Scientist: The target is a STAS-like domain-containing protein from Burkholderia: MVIRALDLVAQCYSNADGQKVYEAIVRLLSKGEPVVVSFDGVDAVPSSFVNSAFIALLEKFPFDRVKQLLSFRQTTPQINEMIRSRFAFEAERRARSH

The starting nanobody, numbered sequentially along its chain, is: QVQLQESGGGLVQPGGSLRLSCAASGSITSSSHAGWYRQAPGKQREPVAISQPFGITNYAEPVKGRFTISRDNAQNKVYLQMNSLKPEDTAVYYCWLVREGERELSWGQGTQVTVSS

Predicted structure:
Amino acid sequence: MVIRALDLVAQCYSNADGQKVYEAIVRLLSKGEPVVVSFDGVDAVPSSFVNSAFIALLEKFPFDRVKQLLSFRQTTPQINEMIRSRFAFEAERRARSH
Amino acid sequence: QVQLQESGGGLVQPGGSLRLSCAASGSITSSSHAGWYRQAPGKQREPVAISQPFGITNYAEPVKGRFTISRDNAQNKVYLQMNSLKPEDTAVYYCWLVREGERELSWGQGTQVTVSS
């Protein structure tokens, strides 16, 4: 499934914006379906959006499964780095808690 | 919408190898996402491998080190090289593809892989 973020939300800013994107993704991932999120029309995203949209998936799915099912297109360098750094931080934090 | 057809499945002994092929009716480019899923009898379809833009790949844990996804964009094909096959790899294997500008994934019909003595 290809999901264009701006088809779901007017902007990719708040936790509430991310929650709407999360809810579309989590249903598809629960079925084992691959999801490609398009950031067409979005120049940047804050960590609040990335946390609620994507990091929250780690409460329901192993990181390995998210890496296999979830991917992105039409990103900017800022969007790529924000997503990468937030997942890297969360993976490191969980490894240290065990 | 692109049409996909898998081939290269069959019966193979444990420890053997197979190379699956997925032929696309349209162009595959470096911006395309592609992957392989499998479904064993009585189980849900599960991911096996993904090929993302710019050569990024990821694999399910049970197949890491044994399977390799690749593509030949000039020939509009996606491949899955399967080595050191185990009975647990027995399944119908499906390819999928989404190209730049497409809003839906295309799926193949599947090819059977059976690993048995």

Every effect on binding we discuss, like every structure, is computed rather than measured.

Is the binder's Ser31Asn variant better, worse or the same for binding the target?

Colleague: About the same, by prediction. Neither side chain at this CDR1 position keeps a steady hold on the target. The starting design remains the template, the best so far, on which each round builds.

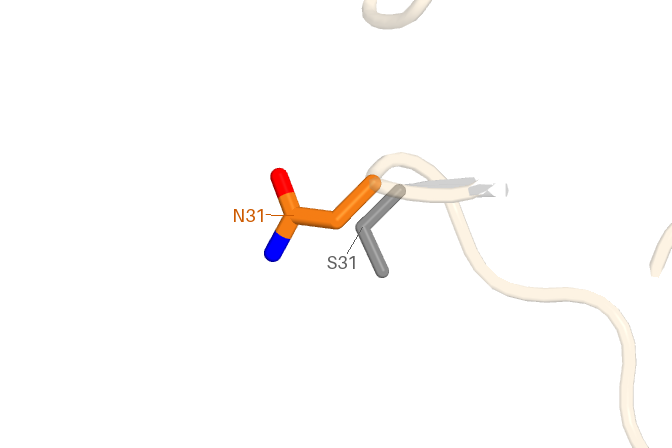
Ser31Asn, old side chain gray and new orange, with no target residue (otherwise blue) near enough to draw. These views use one predicted model apiece and draw its polar contacts as dashes; the description keeps to bonds found in a majority of the models.

Scientist: Judge His33Ile with Arg103Trp: does binding drop?

Colleague: No, predicted binding climbs, and this becomes the template. Ile33 gives up histidine's hydrogen bond to the target's Phe72 backbone, but keeps Val36 and adds packing against Ser71 and Arg73. In CDR3, Arg103 only grazed target Val2, whereas tryptophan lies against Val2, Arg4 and Ser38. Binder Gln52 stops packing against target Ser71. Broader packing probably outweighs the losses, though neither substitution can be credited alone.

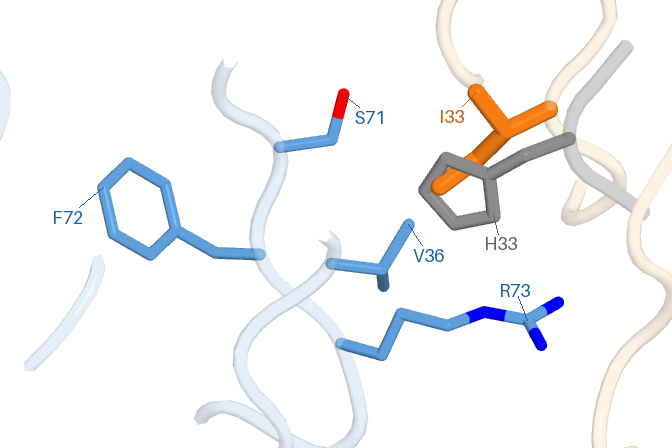
His33Ile with target Val36, Ser71, Phe72 and Arg73.

Scientist: Before I put Gln52Leu on the order sheet, does it hurt binding?

Colleague: Yes, predicted binding suffers badly. Gln52 in CDR2 hydrogen-bonds to the target's Lys67 backbone. Leucine's side chain cannot, which may be why the variant has no reliable placement.

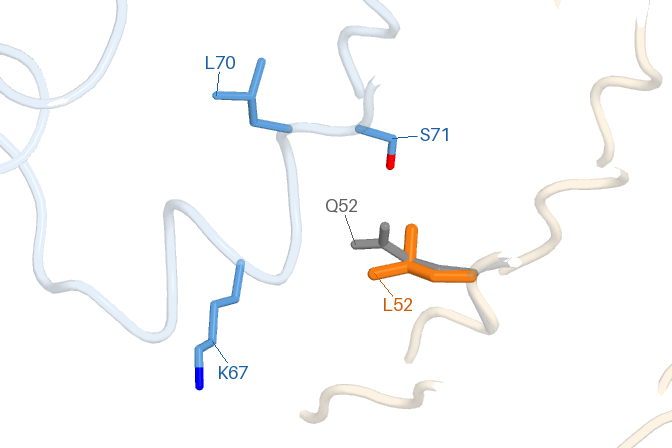
Gln52Leu laid onto the template's pose, with target Lys67, Leu70 and Ser71.

Scientist: How does Val98Glu compare with the template?

Colleague: Far worse in the prediction, with no dependable bound structure. Val98 lightly touches target Val2, Val36 and Arg73. Despite the nearby arginine, a longer, charged side chain probably fits poorly beside those valines.

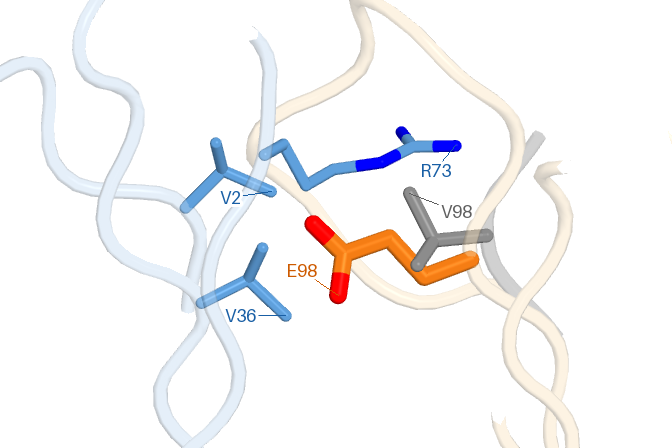
Val98Glu laid onto the template's pose, with target Val2, Val36 and Arg73.

Scientist: Does binding drop with Ile50Met?

Colleague: Yes, it is predicted to drop. Ile50 rests against target Gln68, while the methionine variant's placement is uncertain. A flexible chain may replace that compact, branched shape poorly.

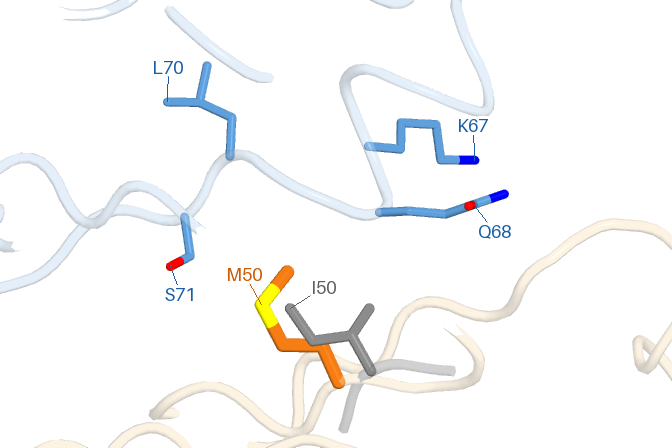
Ile50Met with target Lys67, Gln68, Leu70 and Ser71.

Scientist: Would Ile50Leu with Trp96Leu hurt?

Colleague: Yes, modelled binding suffers greatly, and no clear pose emerges. The pair reshapes the side chain against target Gln68 and removes the aromatic ring against target Pro34. Either could be responsible.

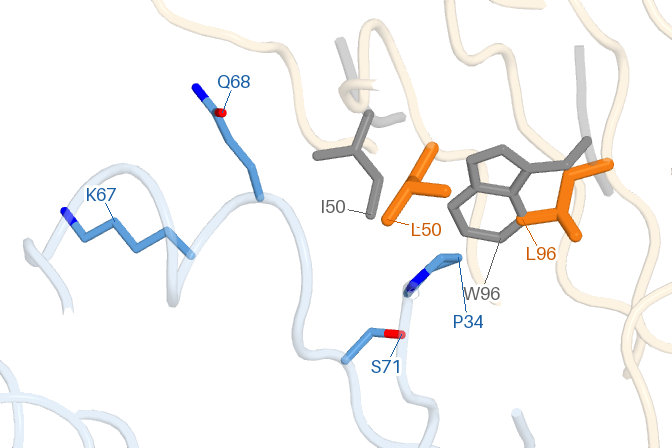
Ile50Leu and Trp96Leu with target Pro34, Lys67, Gln68 and Ser71.

Scientist: Is Tyr59Trp with Val98Thr better, worse or the same?

Colleague: About the same, as computed, so the template stays. Both positions had only glancing contacts. Now Trp59's backbone hydrogen-bonds to target Gln68, Thr98 bonds to target Arg73 through backbone and side chain, and binder Glu100 packs against that arginine. Threonine, unlike glutamate, is neutral and valine-sized, which may explain the tolerance, but the added bonds bring no evident gain.

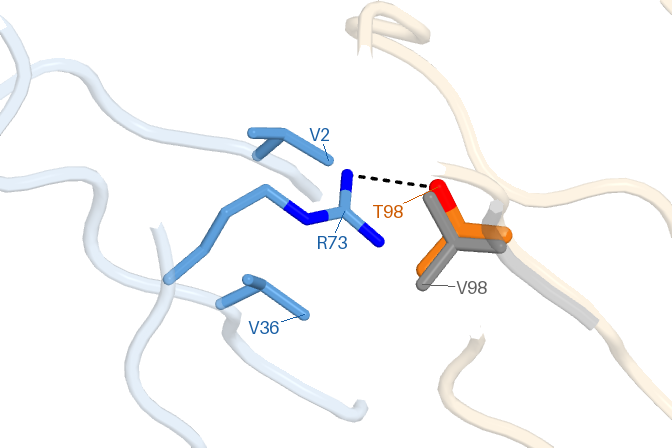
Val98Thr with target Val2, Val36 and Arg73.

Scientist: Judge Leu105Ala: does binding fall?

Colleague: Yes, predicted binding falls steeply. Leu105 covers target Met1 and Pro34. Alanine is probably too short for that hydrophobic patch, and the variant finds no convincing position.

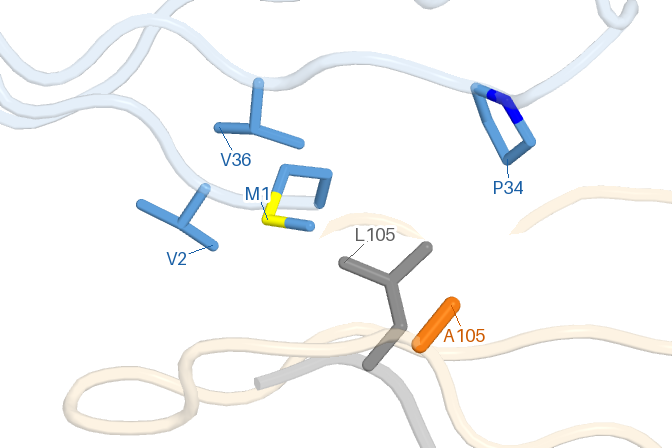
Leu105Ala with target Met1, Val2, Pro34 and Val36.

Scientist: Before I order Asn58Tyr, does it do harm?

Colleague: No, it is predicted to be essentially neutral, and is not carried forward. Tyrosine keeps the packing against target Lys67 but lacks Asn58's backbone hydrogen bond to target Gln68, apparently at little cost.

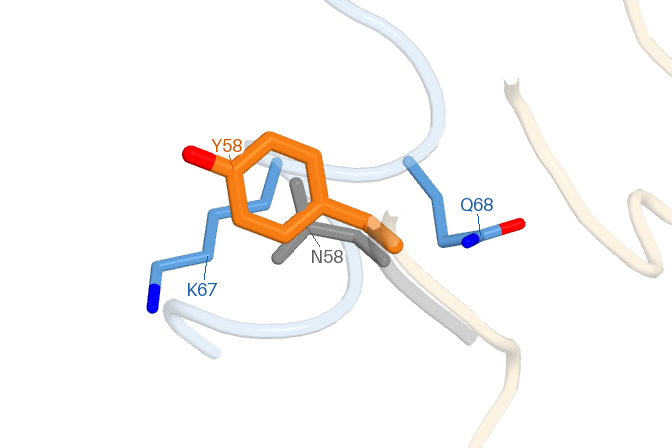
Asn58Tyr with target Lys67 and Gln68.

Scientist: Where does Trp96Met with Glu100Val stand against the template?

Colleague: Far worse, by prediction, with no trustworthy pose. Glu100 only brushes target Arg73 and Gln74, while Trp96 sits against target Pro34. Aromatic rings pack well on proline, so I suspect the lost tryptophan, though neither round that replaces it isolates it.

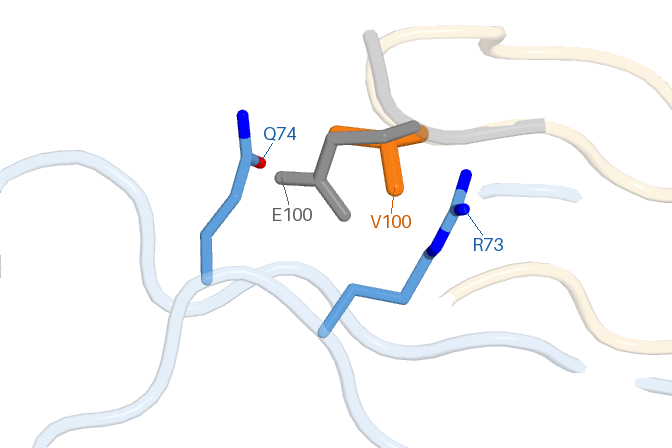
Glu100Val laid onto the template's pose, with target Arg73 and Gln74.

Scientist: Does binding drop for Ser32Asn with Glu104Val?

Colleague: Yes, computed binding drops sharply, and the variant cannot be placed reliably. Ser32 has no lasting contact and Glu104 scarcely reaches target Val2, so the contacts don't explain this.

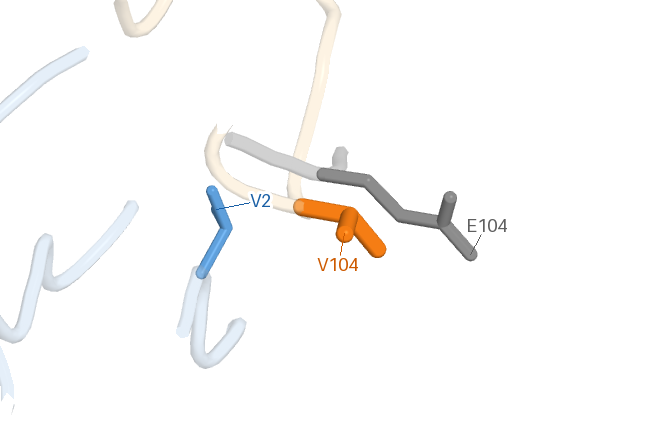
Glu104Val laid onto the template's pose, with target Val2.

Scientist: Would ordering Gln52His cost us binding?

Colleague: No, it is predicted to help, and becomes the template. Histidine keeps the hydrogen bond to the target's Lys67 backbone, and both bonds to and packs against target Ser71. Set beside leucine's result, this suggests the site needs hydrogen bonding, which histidine supplies along with a flat packing surface.

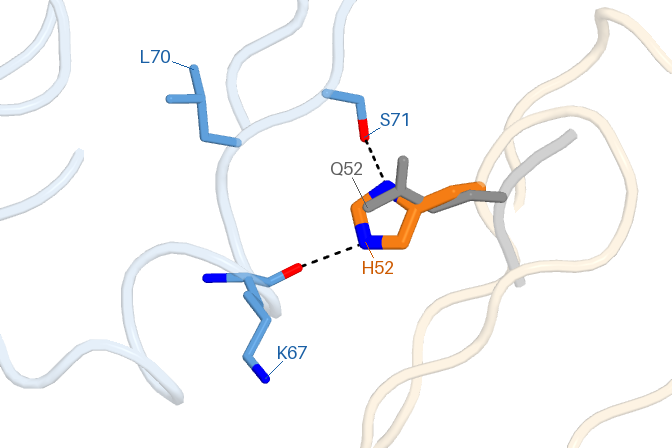
Gln52His with target Lys67, Leu70 and Ser71.

Scientist: Is Gly101Gln better, worse or the same?

Colleague: Better in the prediction, so it joins the template. Glycine skimmed target Arg73, and glutamine has no steady contact itself. However, the backbone of neighbouring Glu100 now hydrogen-bonds to target Arg73 and Gln74. Replacing flexible glycine may settle CDR3 into a suitable shape.

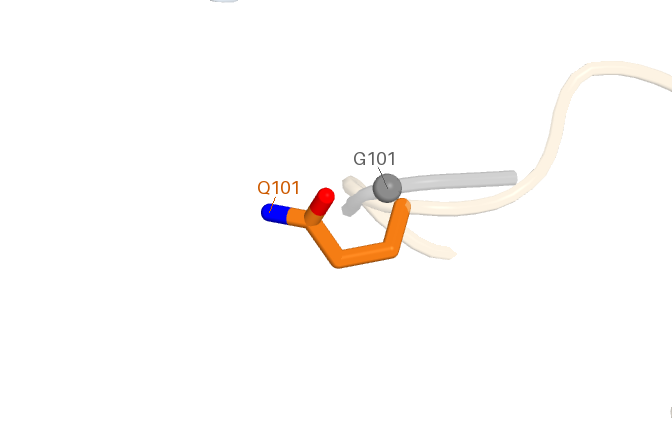
Gly101Gln, with no target residue near enough to draw.

Scientist: Judge Pro53Ile with Tyr59Glu: does binding drop?

Colleague: No, predicted binding holds steady, and the template stays. Proline grazed target Ser71 and Phe72, whereas isoleucine packs against Arg73. Glu59, like tyrosine, hardly reaches target Gln68, and also brushes Asp64. Binder Pro47 gains packing and Ala49 a backbone hydrogen bond with that glutamine, while binder Asn58 trades packing there for a backbone bond.

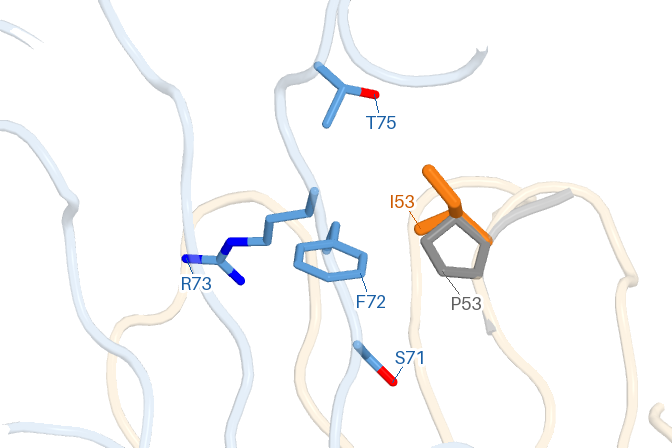
Pro53Ile with target Ser71, Phe72, Arg73 and Thr75.

Scientist: Does Ser31Asn hurt on this template?

Colleague: No, it is computed to be essentially neutral, and is left out. Neither residue holds the target. Binder Pro47 gains packing against target Gln68 as Asn58 loses it, and binder Glu100 loses its backbone bond to target Gln74.

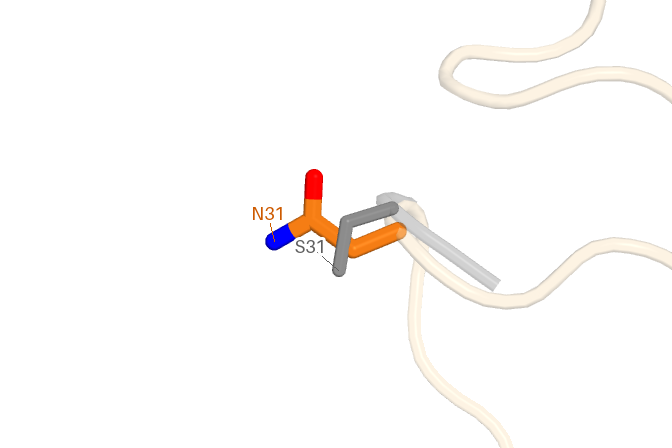
Ser31Asn, with no target residue close enough to show.

Scientist: How does Ser32Asp with Tyr59Gln compare?

Colleague: Better, as predicted, and both enter the template. Position 32 still has no steady contact, and 59 still only grazes target Gln68. But binder Asn58 gains backbone and side-chain hydrogen bonds to Gln68, and binder Ala60 packs against it. The benefit looks indirect and can't be assigned to either substitution.

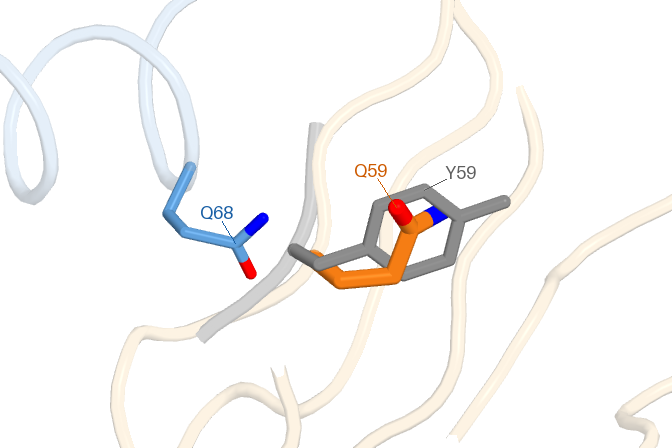
Tyr59Gln with target Gln68.

Scientist: Which design is best overall?

Colleague: This template, with Ser32Asp, His33Ile, Gln52His, Tyr59Gln, Gly101Gln and Arg103Trp. Its interface is confidently modelled, and it is predicted to bind far better than the start: QVQLQESGGGLVQPGGSLRLSCAASGSITSSDIAGWYRQAPGKQREPVAISHPFGITNQAEPVKGRFTISRDNAQNKVYLQMNSLKPEDTAVYYCWLVREQEWELSWGQGTQVTVSS

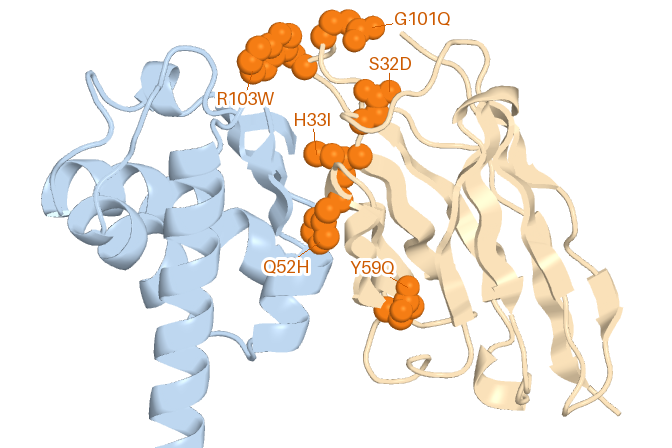
The final complex, target pale blue and binder pale orange, with side chains that differ from the start as orange spheres.

Scientist: What does this target want from a binder?

Colleague: The predictions favor large hydrophobic side chains around target Pro34: binder Trp96, Leu105 and Trp107, with Tyr37 also bonding to the target's Gly32 backbone. As a pair, they favor Ile33 against target Val36 and Ser71, and Trp103 across target Val2, Arg4 and Ser38.

Along the target's helix and adjoining strand, they favor His52 bonding to Lys67 and Ser71, and Ile50 against Gln68. Binder Asn58 also engages Gln68, and binder Lys64 keeps its salt bridge to target Asp64. CDR3 holds target Arg73 and Gln74 largely through its backbone, with glutamine preferred over glycine at 101.

They disfavor leucine at binder position 52, methionine at 50, glutamate at 98 and alanine at 105. On paired evidence only, they also argue against replacing Trp96 or combining Ser32Asn with Glu104Val.